Mutating a nanobody against a YhcH/YjgK/YiaL family protein

Our target is a YhcH/YjgK/YiaL family protein from Campylobacterales: MAIITNIKYIQYFFNDSIALKYLYSVCKNGHKNQIRIFNLPLNSFKKEPITDNLFALEQNYITKSRADCFWESHKQYIDIQLHLSGIEQMEFNNINSFKISKPYDAARDLIIYEDNNYSNKIIMQKNDIAIFFPEDAHLGTAMYNKTPSNILKTVIKYPLRLWR

Our starting nanobody, numbered sequentially along its chain, is: QVQLQESGGGLVQAGGSLRLSCAASGSDIDVYDMGWYRQAPGKQRELVAHSSVLDIIKYADSVKGRFTISRDNAKNTVYLQMNSLKPEDTAVYYCNAEFRFFIVEGIDYWGQGTQVTVSS

Backbone model:
């Protein structure tokens, strides 16, 4: 079940101190982790190690038309997405509501689904967090209010086996 | 955007070893799915070894236990260590980088290939 929260309340949902320190660091003005993300080239990401088992995909992109976005889910990793800048519309629903378009690609930890307009829609802004579990199909990168926005985001890839 | 240059191919006796290198330039390899593919004469190009952005590694069944893919991010280089080589491993070996950031159909970048010949 997806968790939609904010950096102020994230400690109520898990207690991995190293992951929490990372999340707080990217929100701290002048911290090296924040500076690194804000200096990313457009349409790029950086894989940043957190531990031997944890890493983040730090990202810079522009939101696009929803018609150009895709539905996805993961089996091995939980996505912990923290927005640092911009406004993004995301959607999610249980994977049982979807037809699979591309079957599980184990190397990418990825399933792609056919579009489905019946979904939970959320608006993600600075300091907002979305946690997507394997049962949560999600669609990102969509414009809010048909207005392109430059997104700075970090996504912790959290191994499902380590959750709790 | 990334350019790939393979090296380390050659002629080797069956049971021998080779290490292939794929030097990348123009972009950091840590944001690509990296792979080694091979093509023998008259055959289709086939996956040999693959290392995803998530560090998930996959091998073709025919090379499991004999071949090892690895990355050296400081040198921006991917390796294929090939041990216990067999004549059927004879092929041109290609390095591949695939970029899939927010796109369903990835963008592939290929090296020029390096010949590996295993004699009996």
């Amino acid at each position: 079940m997806a968790i939609i929260t904010n950096i102020k309340y994230i400690q109520y949902f898990f207690n991995d101190s190293i992951a929490l320190k990372y999340l707080y660091s990217v929100c701290k003005n002048g911290h090296k982790n924040q500076i690194r993300i804000f200096n990313l080239p457009l349409n790029s990401f950086k894989k940043e190690p957190i531990t031997d088992n944890l890493f983040a995909l730090e990202q810079n992109y522009i939101t696009k038309s929803r018609a150009d976005c895709f539905w996805e889910s993961h089996k091995q990793y939980i996505d912990i997405q923290l927005h640092l800048s911009g406004i993004e519309q995301m959607e999610f629903n249980n994977i049982n509501s979807f037809k699979i378009s591309k079957p599980y690609d184990a190397a990418r930890d990825l399933i792609i689904y056919e579009d489905n307009n019946y979904s939970n829609k959320i608006i993600m802004q600075k300091n907002d967090i979305a946690i997507f579990f394997p049962e949560d199909a999600h669609l990102g990168t969509a414009m809010y209010n048909k207005t392109p926005s430059n997104i700075l985001k970090t996504v912790i890839k959290y191994p499902l086996r380590l959750w709790r | 955007q990334v350019q790939l240059q393979e090296s380390g191919g050659g002629l080797v006796q069956a049971g021998g070893s080779l290490r292939l290198s794929c030097a990348a330039s123009g972009s950091d390899i840590d944001v690509y799915d990296m792979g080694w593919y091979r093509q023998a004469p008259g055959k289709q190009r086939e996956l040999v070894a693959h290392s995803s952005v998530l560090d998930i590694i996959k091998y073709a069944d025919s090379v499991k236990g004999r071949f090892t893919i690895s990355r050296d991010n400081a040198k921006n280089t991917v390796y294929l260590q090939m041990n216990s080589l067999k004549p059927e491993d004879t092929a041109v070996y290609y390095c591949n980088a695939e970029f899939r950031f927010f796109i369903v159909e990835g963008i592939d970048y290929w090296g020029q290939g390096t010949q590996v010949t295993v004699s009996s």

All the structures and outcomes we discuss are computed predictions, and none has been measured.

1. We begin with F99->R + E105->G, in the binder's CDR3. F99 grazes target N43 and F45, and E105 forms a salt bridge with target K102. By the model's reckoning, this variant binds far more weakly than the starting design, which remains our template, the best design so far. No reliable pose emerges. Losing a ring, shifting the charge and loosening the loop could all contribute.

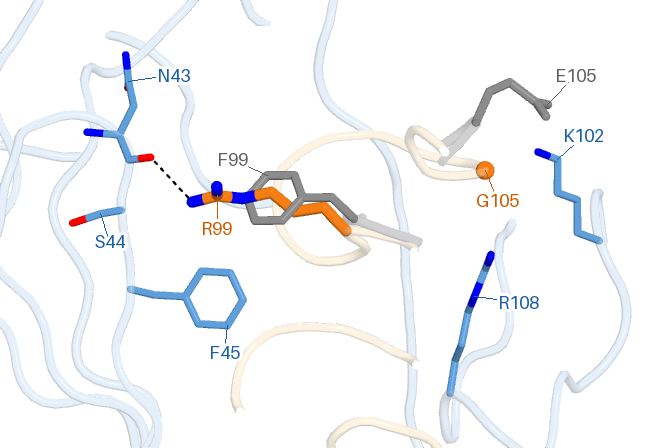
F99->R + E105->G, with old side chains gray, new ones orange, and target residues, including N43, F45 and K102, blue. These views use one predicted model apiece and draw its polar contacts as dashes; the text follows the consensus of the predictions, so the two can differ.

2. Next is I56->H + F99->M. I56, in CDR2, rests against target A106 and A107, while F99 brushes target N43 and F45. The calculation suggests poorer binding. H56 keeps both alanines and M99 settles against target F45, but binder V53 loses F45 and binder F101 loses target S44. That disturbed packing may be the cost, though either mutation could cause it.

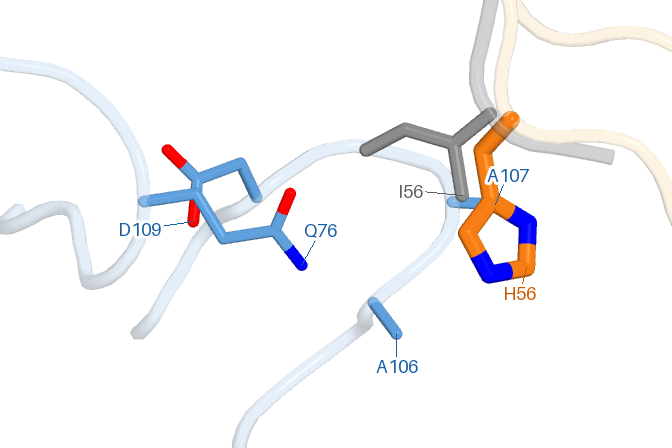
I56->H beside target Q76, A106, A107 and D109.

3. Now consider S52->K + F101->Y. S52, in CDR2, touches target A107 and hydrogen-bonds to its backbone, and F101, in CDR3, lies against target N43, S44, F45 and Q59. This pair is flagged as probably far looser than the template. The model cannot place it with confidence. Lysine may be too long for the serine's niche, but the tyrosine could share the blame.

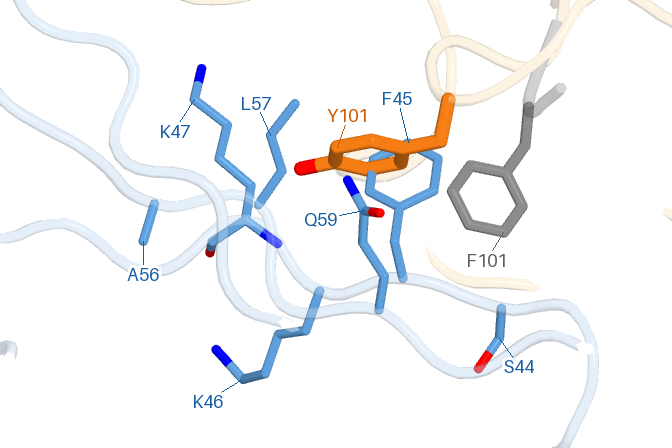
F101->Y, laid onto the template's pose, near target S44, F45, L57 and Q59.

4. I56->M changes the side chain lying on target A106 and A107. Predicted engagement is comparable to the template's, so we keep isoleucine. M56 holds only A107. Elsewhere the binder gains packing on target K46, K47 and L57 and loses some on F45, S44 and Q59, changes that may roughly cancel.

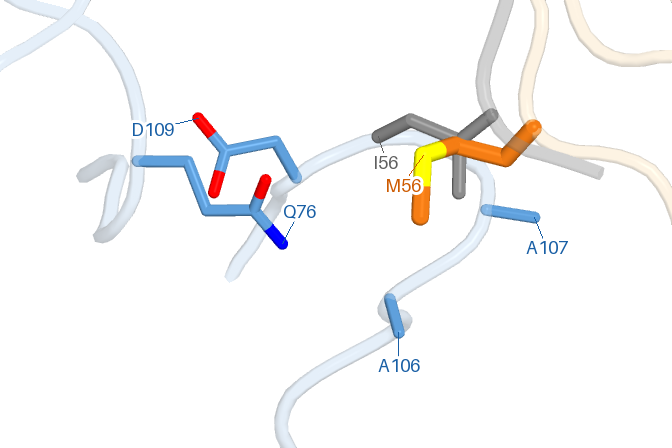
I56->M beside target Q76, A106, A107 and D109.

5. E105->W replaces the glutamate paired with target K102. The variant is expected to engage the target far less strongly than the template does, and it has no dependable pose. Tryptophan cannot make the salt bridge, and its bulk may also upset the shape of CDR3.

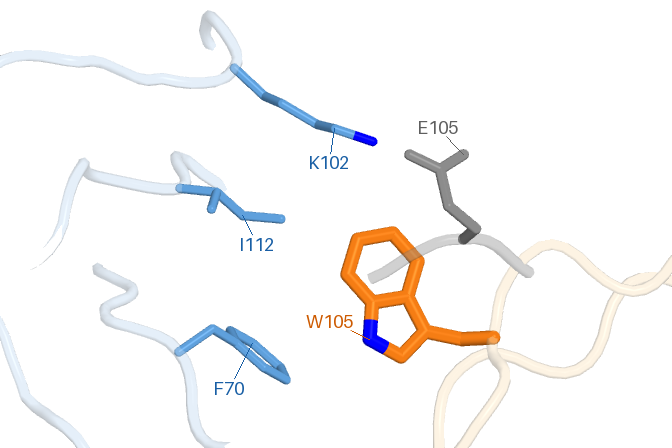
E105->W, laid onto the template's pose, near target F70, K102 and I112.

6. R100->N replaces a CDR3 arginine that lies against target R108, positive charge beside positive charge. The prediction is essentially no change, and the template stays. N100 still touches R108, and both it and binder I103 make backbone hydrogen bonds to it. However, binder D33 loses its salt bridge to that arginine, perhaps offsetting the relief from repulsion.

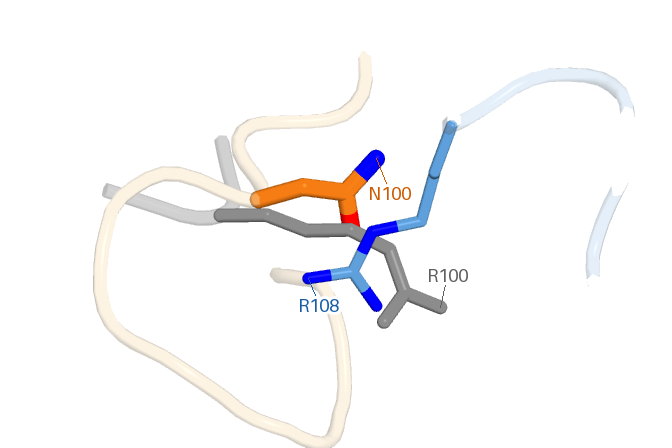
R100->N beside target R108.

7. With F102->L, we change a CDR3 residue that contacts target Y61 and T141 and makes a backbone hydrogen bond to target K64. By the model's reckoning, this is a stronger binder, and it becomes the template. Leucine keeps the same partners, so the contacts do not explain the gain. A smaller hydrophobic side chain may simply fit more comfortably.

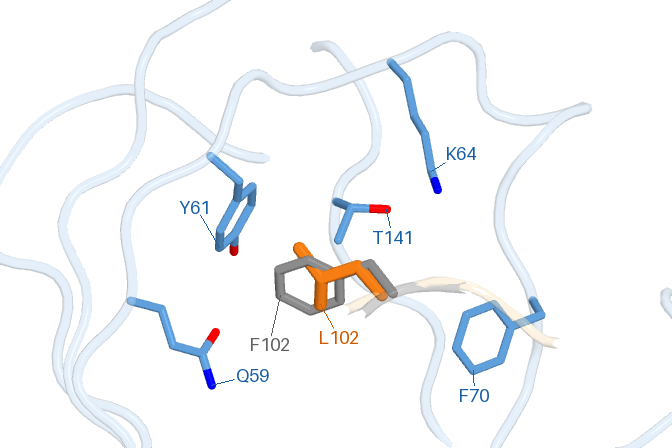
F102->L among target Y61, K64, F70 and T141.

8. H50->P alters a CDR2 residue in light contact with target A107 and R108. The calculation suggests much poorer binding, and no convincing pose is found. Proline restricts the backbone and removes its amide hydrogen, so it may distort the strand that supports CDR2.

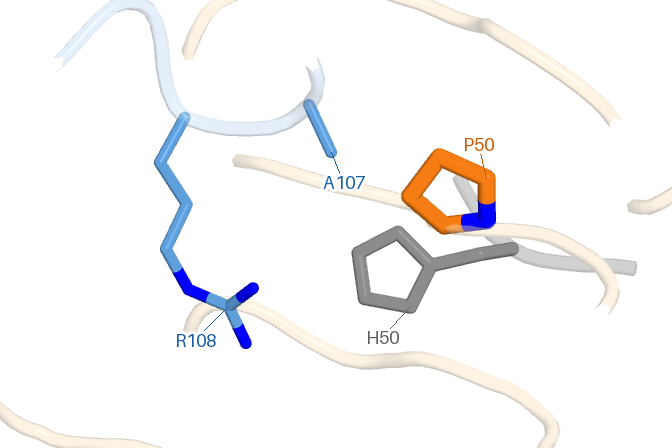
H50->P near target A107 and R108.

9. L54->F changes the CDR2 leucine nestled among target F55, Y77 and R108. The model marks it as probably far looser than the template. The ring keeps those partners and adds target K157, but binder V53 loses target F45 and binder F101 loses target Y61. Making room for the ring may push both loops out of position.

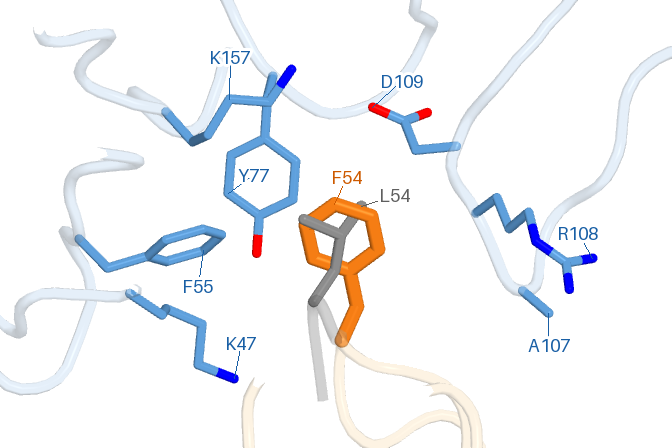
L54->F among target F55, Y77, R108 and K157.

10. Here is F101->Y alone. In this template, F101 touches target N43, S44, F45, Q59 and Y61. Predicted engagement is reduced. Tyrosine contacts only target F45 and L57, and despite some new packing elsewhere, binder D33 and E98 lose their salt bridges to target R108. The added hydroxyl seems to keep the ring from seating as phenylalanine does.

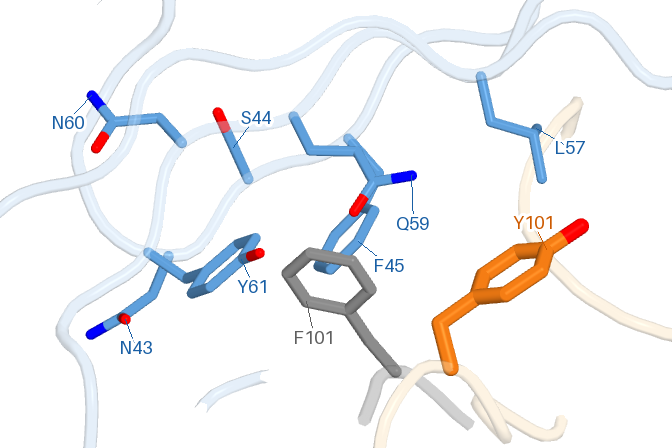
F101->Y among target N43, F45, L57, Q59 and Y61.

11. Next comes D55->N + I103->F. D55, in CDR2, forms a salt bridge with target K47, and I103, in CDR3, skims target F70. The variant is expected to engage the target more strongly, and both mutations enter the template. N55 hydrogen-bonds to K47, while F103 only brushes target K64 and F70. Binder L54 gains target K157 and a backbone hydrogen bond to target Y77, although binder L102 loses target T141. CDR2 may be better seated, but we cannot credit either mutation alone.

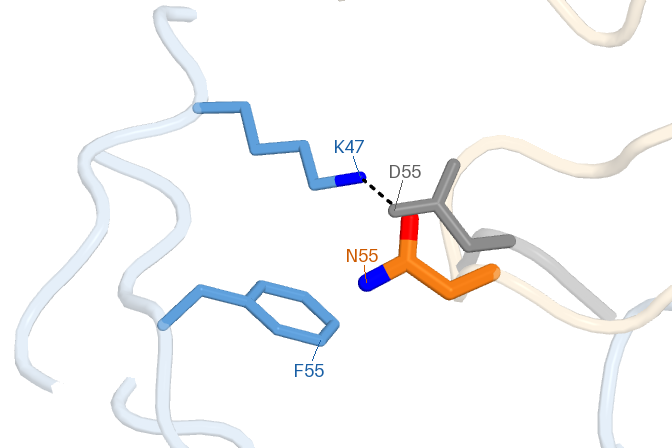
D55->N beside target K47 and F55.

12. F101->L replaces the ring spanning target N43, S44, F45, Q59 and Y61. We get a large predicted regression from the template. Leucine reaches only F45, and binder I56 slips off target A106. This patch probably needs a broad, flat face that leucine cannot supply.

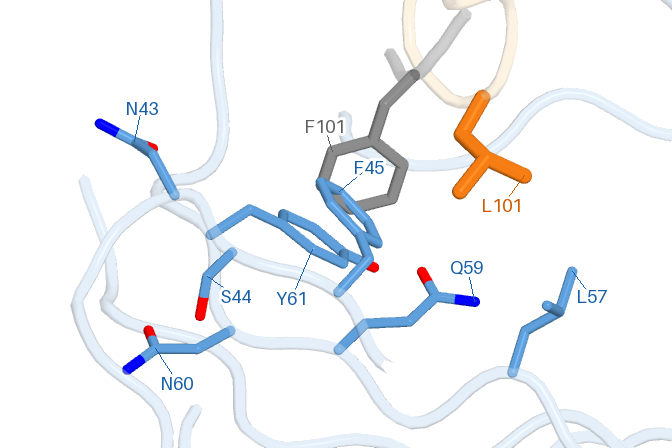
F101->L among target N43, S44, F45, Q59 and Y61.

13. K58->M changes a CDR2 lysine with no lasting target contact. By the model's reckoning, the variant binds more strongly, and it becomes the template. M58 lies on target A106 and A107, taking over A106 from binder I56. An uncharged, flexible side chain plausibly covers these small nonpolar residues better than lysine can.

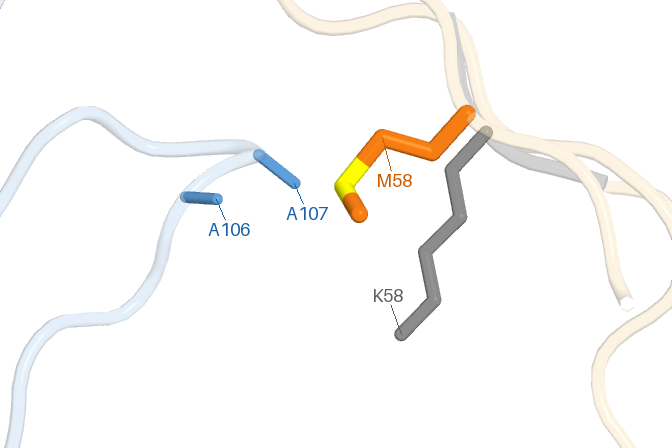
K58->M beside target A106 and A107.

14. Now take D33->I + L54->V. D33, in CDR1, forms a salt bridge with target R108. L54 sits among target F55, Y77, R108 and K157, with its backbone bonded to Y77. The calculation suggests far poorer binding, with no trustworthy pose. Isoleucine removes a charge partner and valine shortens a hydrophobic anchor, and either or both could be responsible.

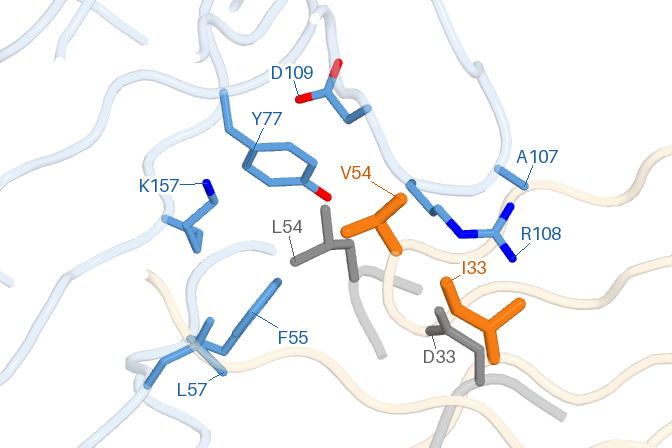
D33->I + L54->V near target F55, Y77, R108 and K157.

15. F101->M + V104->P changes two CDR3 residues. F101 covers target N43, S44, F45, Q59 and Y61, and V104 meets target F70, K102 and I112. The pair is flagged as probably much looser than the template. M101 touches just target F45 and L57, and P104 retains only F70. Thinner packing at both sites is a likely cause, though we cannot separate them.

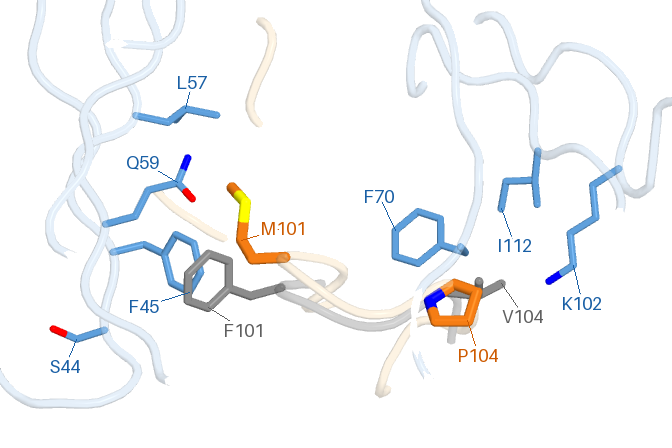
F101->M + V104->P near target F45, L57, F70, K102 and I112.

16. L54->I moves the branch point of the side chain held by target F55, Y77, R108 and K157. Modelled engagement is comparable to the template's, and leucine stays. Isoleucine trades K157 for target D109 and keeps the rest, including the backbone hydrogen bond to Y77. Matching leucine's size and nonpolar character appears to be enough.

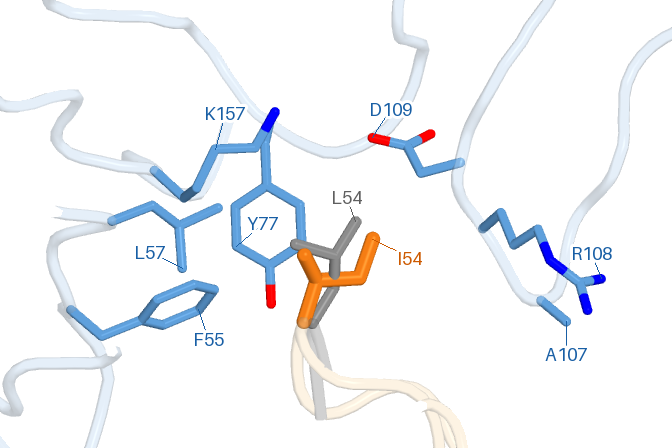
L54->I among target F55, Y77, R108, D109 and K157.

17. F101->Y returns on the current template, where F101 still touches target N43, S44, F45, Q59 and Y61. The variant is expected to engage the target less strongly. This time tyrosine hydrogen-bonds to the backbone of target S44 and N60, but it gives up Q59 and Y61, and binder V104 loses target I112. The new bonds apparently do not repay the lost packing.

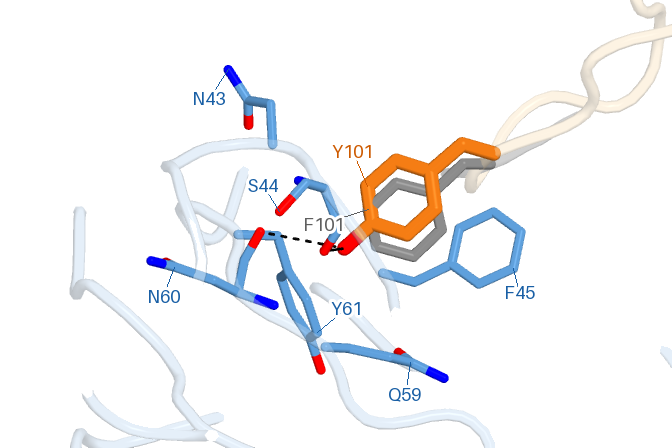
F101->Y among target S44, F45, Q59, N60 and Y61.

18. Consider D30->E + L54->E. D30, in CDR1, just reaches target K47, while L54 contacts target F55, Y77, R108 and K157. The prediction is a large step back from the template. E30 rests on K47, and E54 keeps F55 and Y77 but loses both positively charged partners. Binder S52 also loses its hydrogen bond to target A107. Placing a charge against aromatic residues is a plausible cost, although its effect is not isolated.

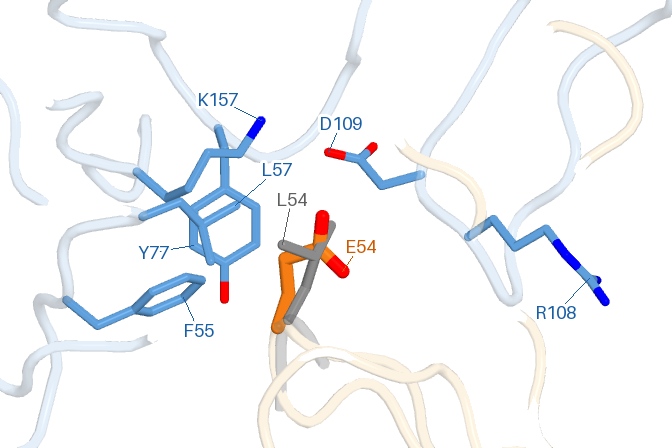
L54->E among target F55, Y77, R108, D109 and K157.

Our best design carries D55->N + K58->M + F102->L + I103->F and is predicted to bind far better than the start, with a confidently modelled interface: QVQLQESGGGLVQAGGSLRLSCAASGSDIDVYDMGWYRQAPGKQRELVAHSSVLNIIMYADSVKGRFTISRDNAKNTVYLQMNSLKPEDTAVYYCNAEFRFLFVEGIDYWGQGTQVTVSS

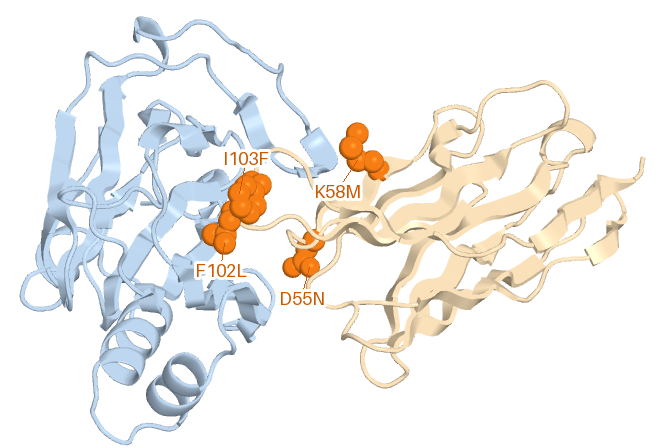
The final complex, with the target pale blue, the binder pale orange and the side chains that differ from the start as orange spheres.

So what does this target want? The predictions favor two hydrophobic anchors on the binder. One is phenylalanine at 101, spread over the target patch around F45, Q59 and Y61. The other is leucine or isoleucine at 54, against target F55 and Y77. Around them, the predictions prefer leucine to phenylalanine at 102, beside target Y61, and methionine to lysine at 58, over target A106 and A107. Binder N55 and F103 are favored as a pair.

The best model also keeps binder D33 and E98 as acidic partners for target R108, the small S52 bonded to the backbone of target A107, and V104 against target F70, K102 and I112. Binder E105 seems worth retaining, although its salt bridge is absent from that model. There is some latitude for methionine at 56 and asparagine at 100.

The predictions disfavor tyrosine or leucine at 101, phenylalanine at 54, proline at 50 and tryptophan at 105. Valine or glutamate at 54 and methionine at 101 also look risky, though each appears only alongside another mutation. Above all, the predictions favor keeping both anchors seated over adding contacts that disturb them.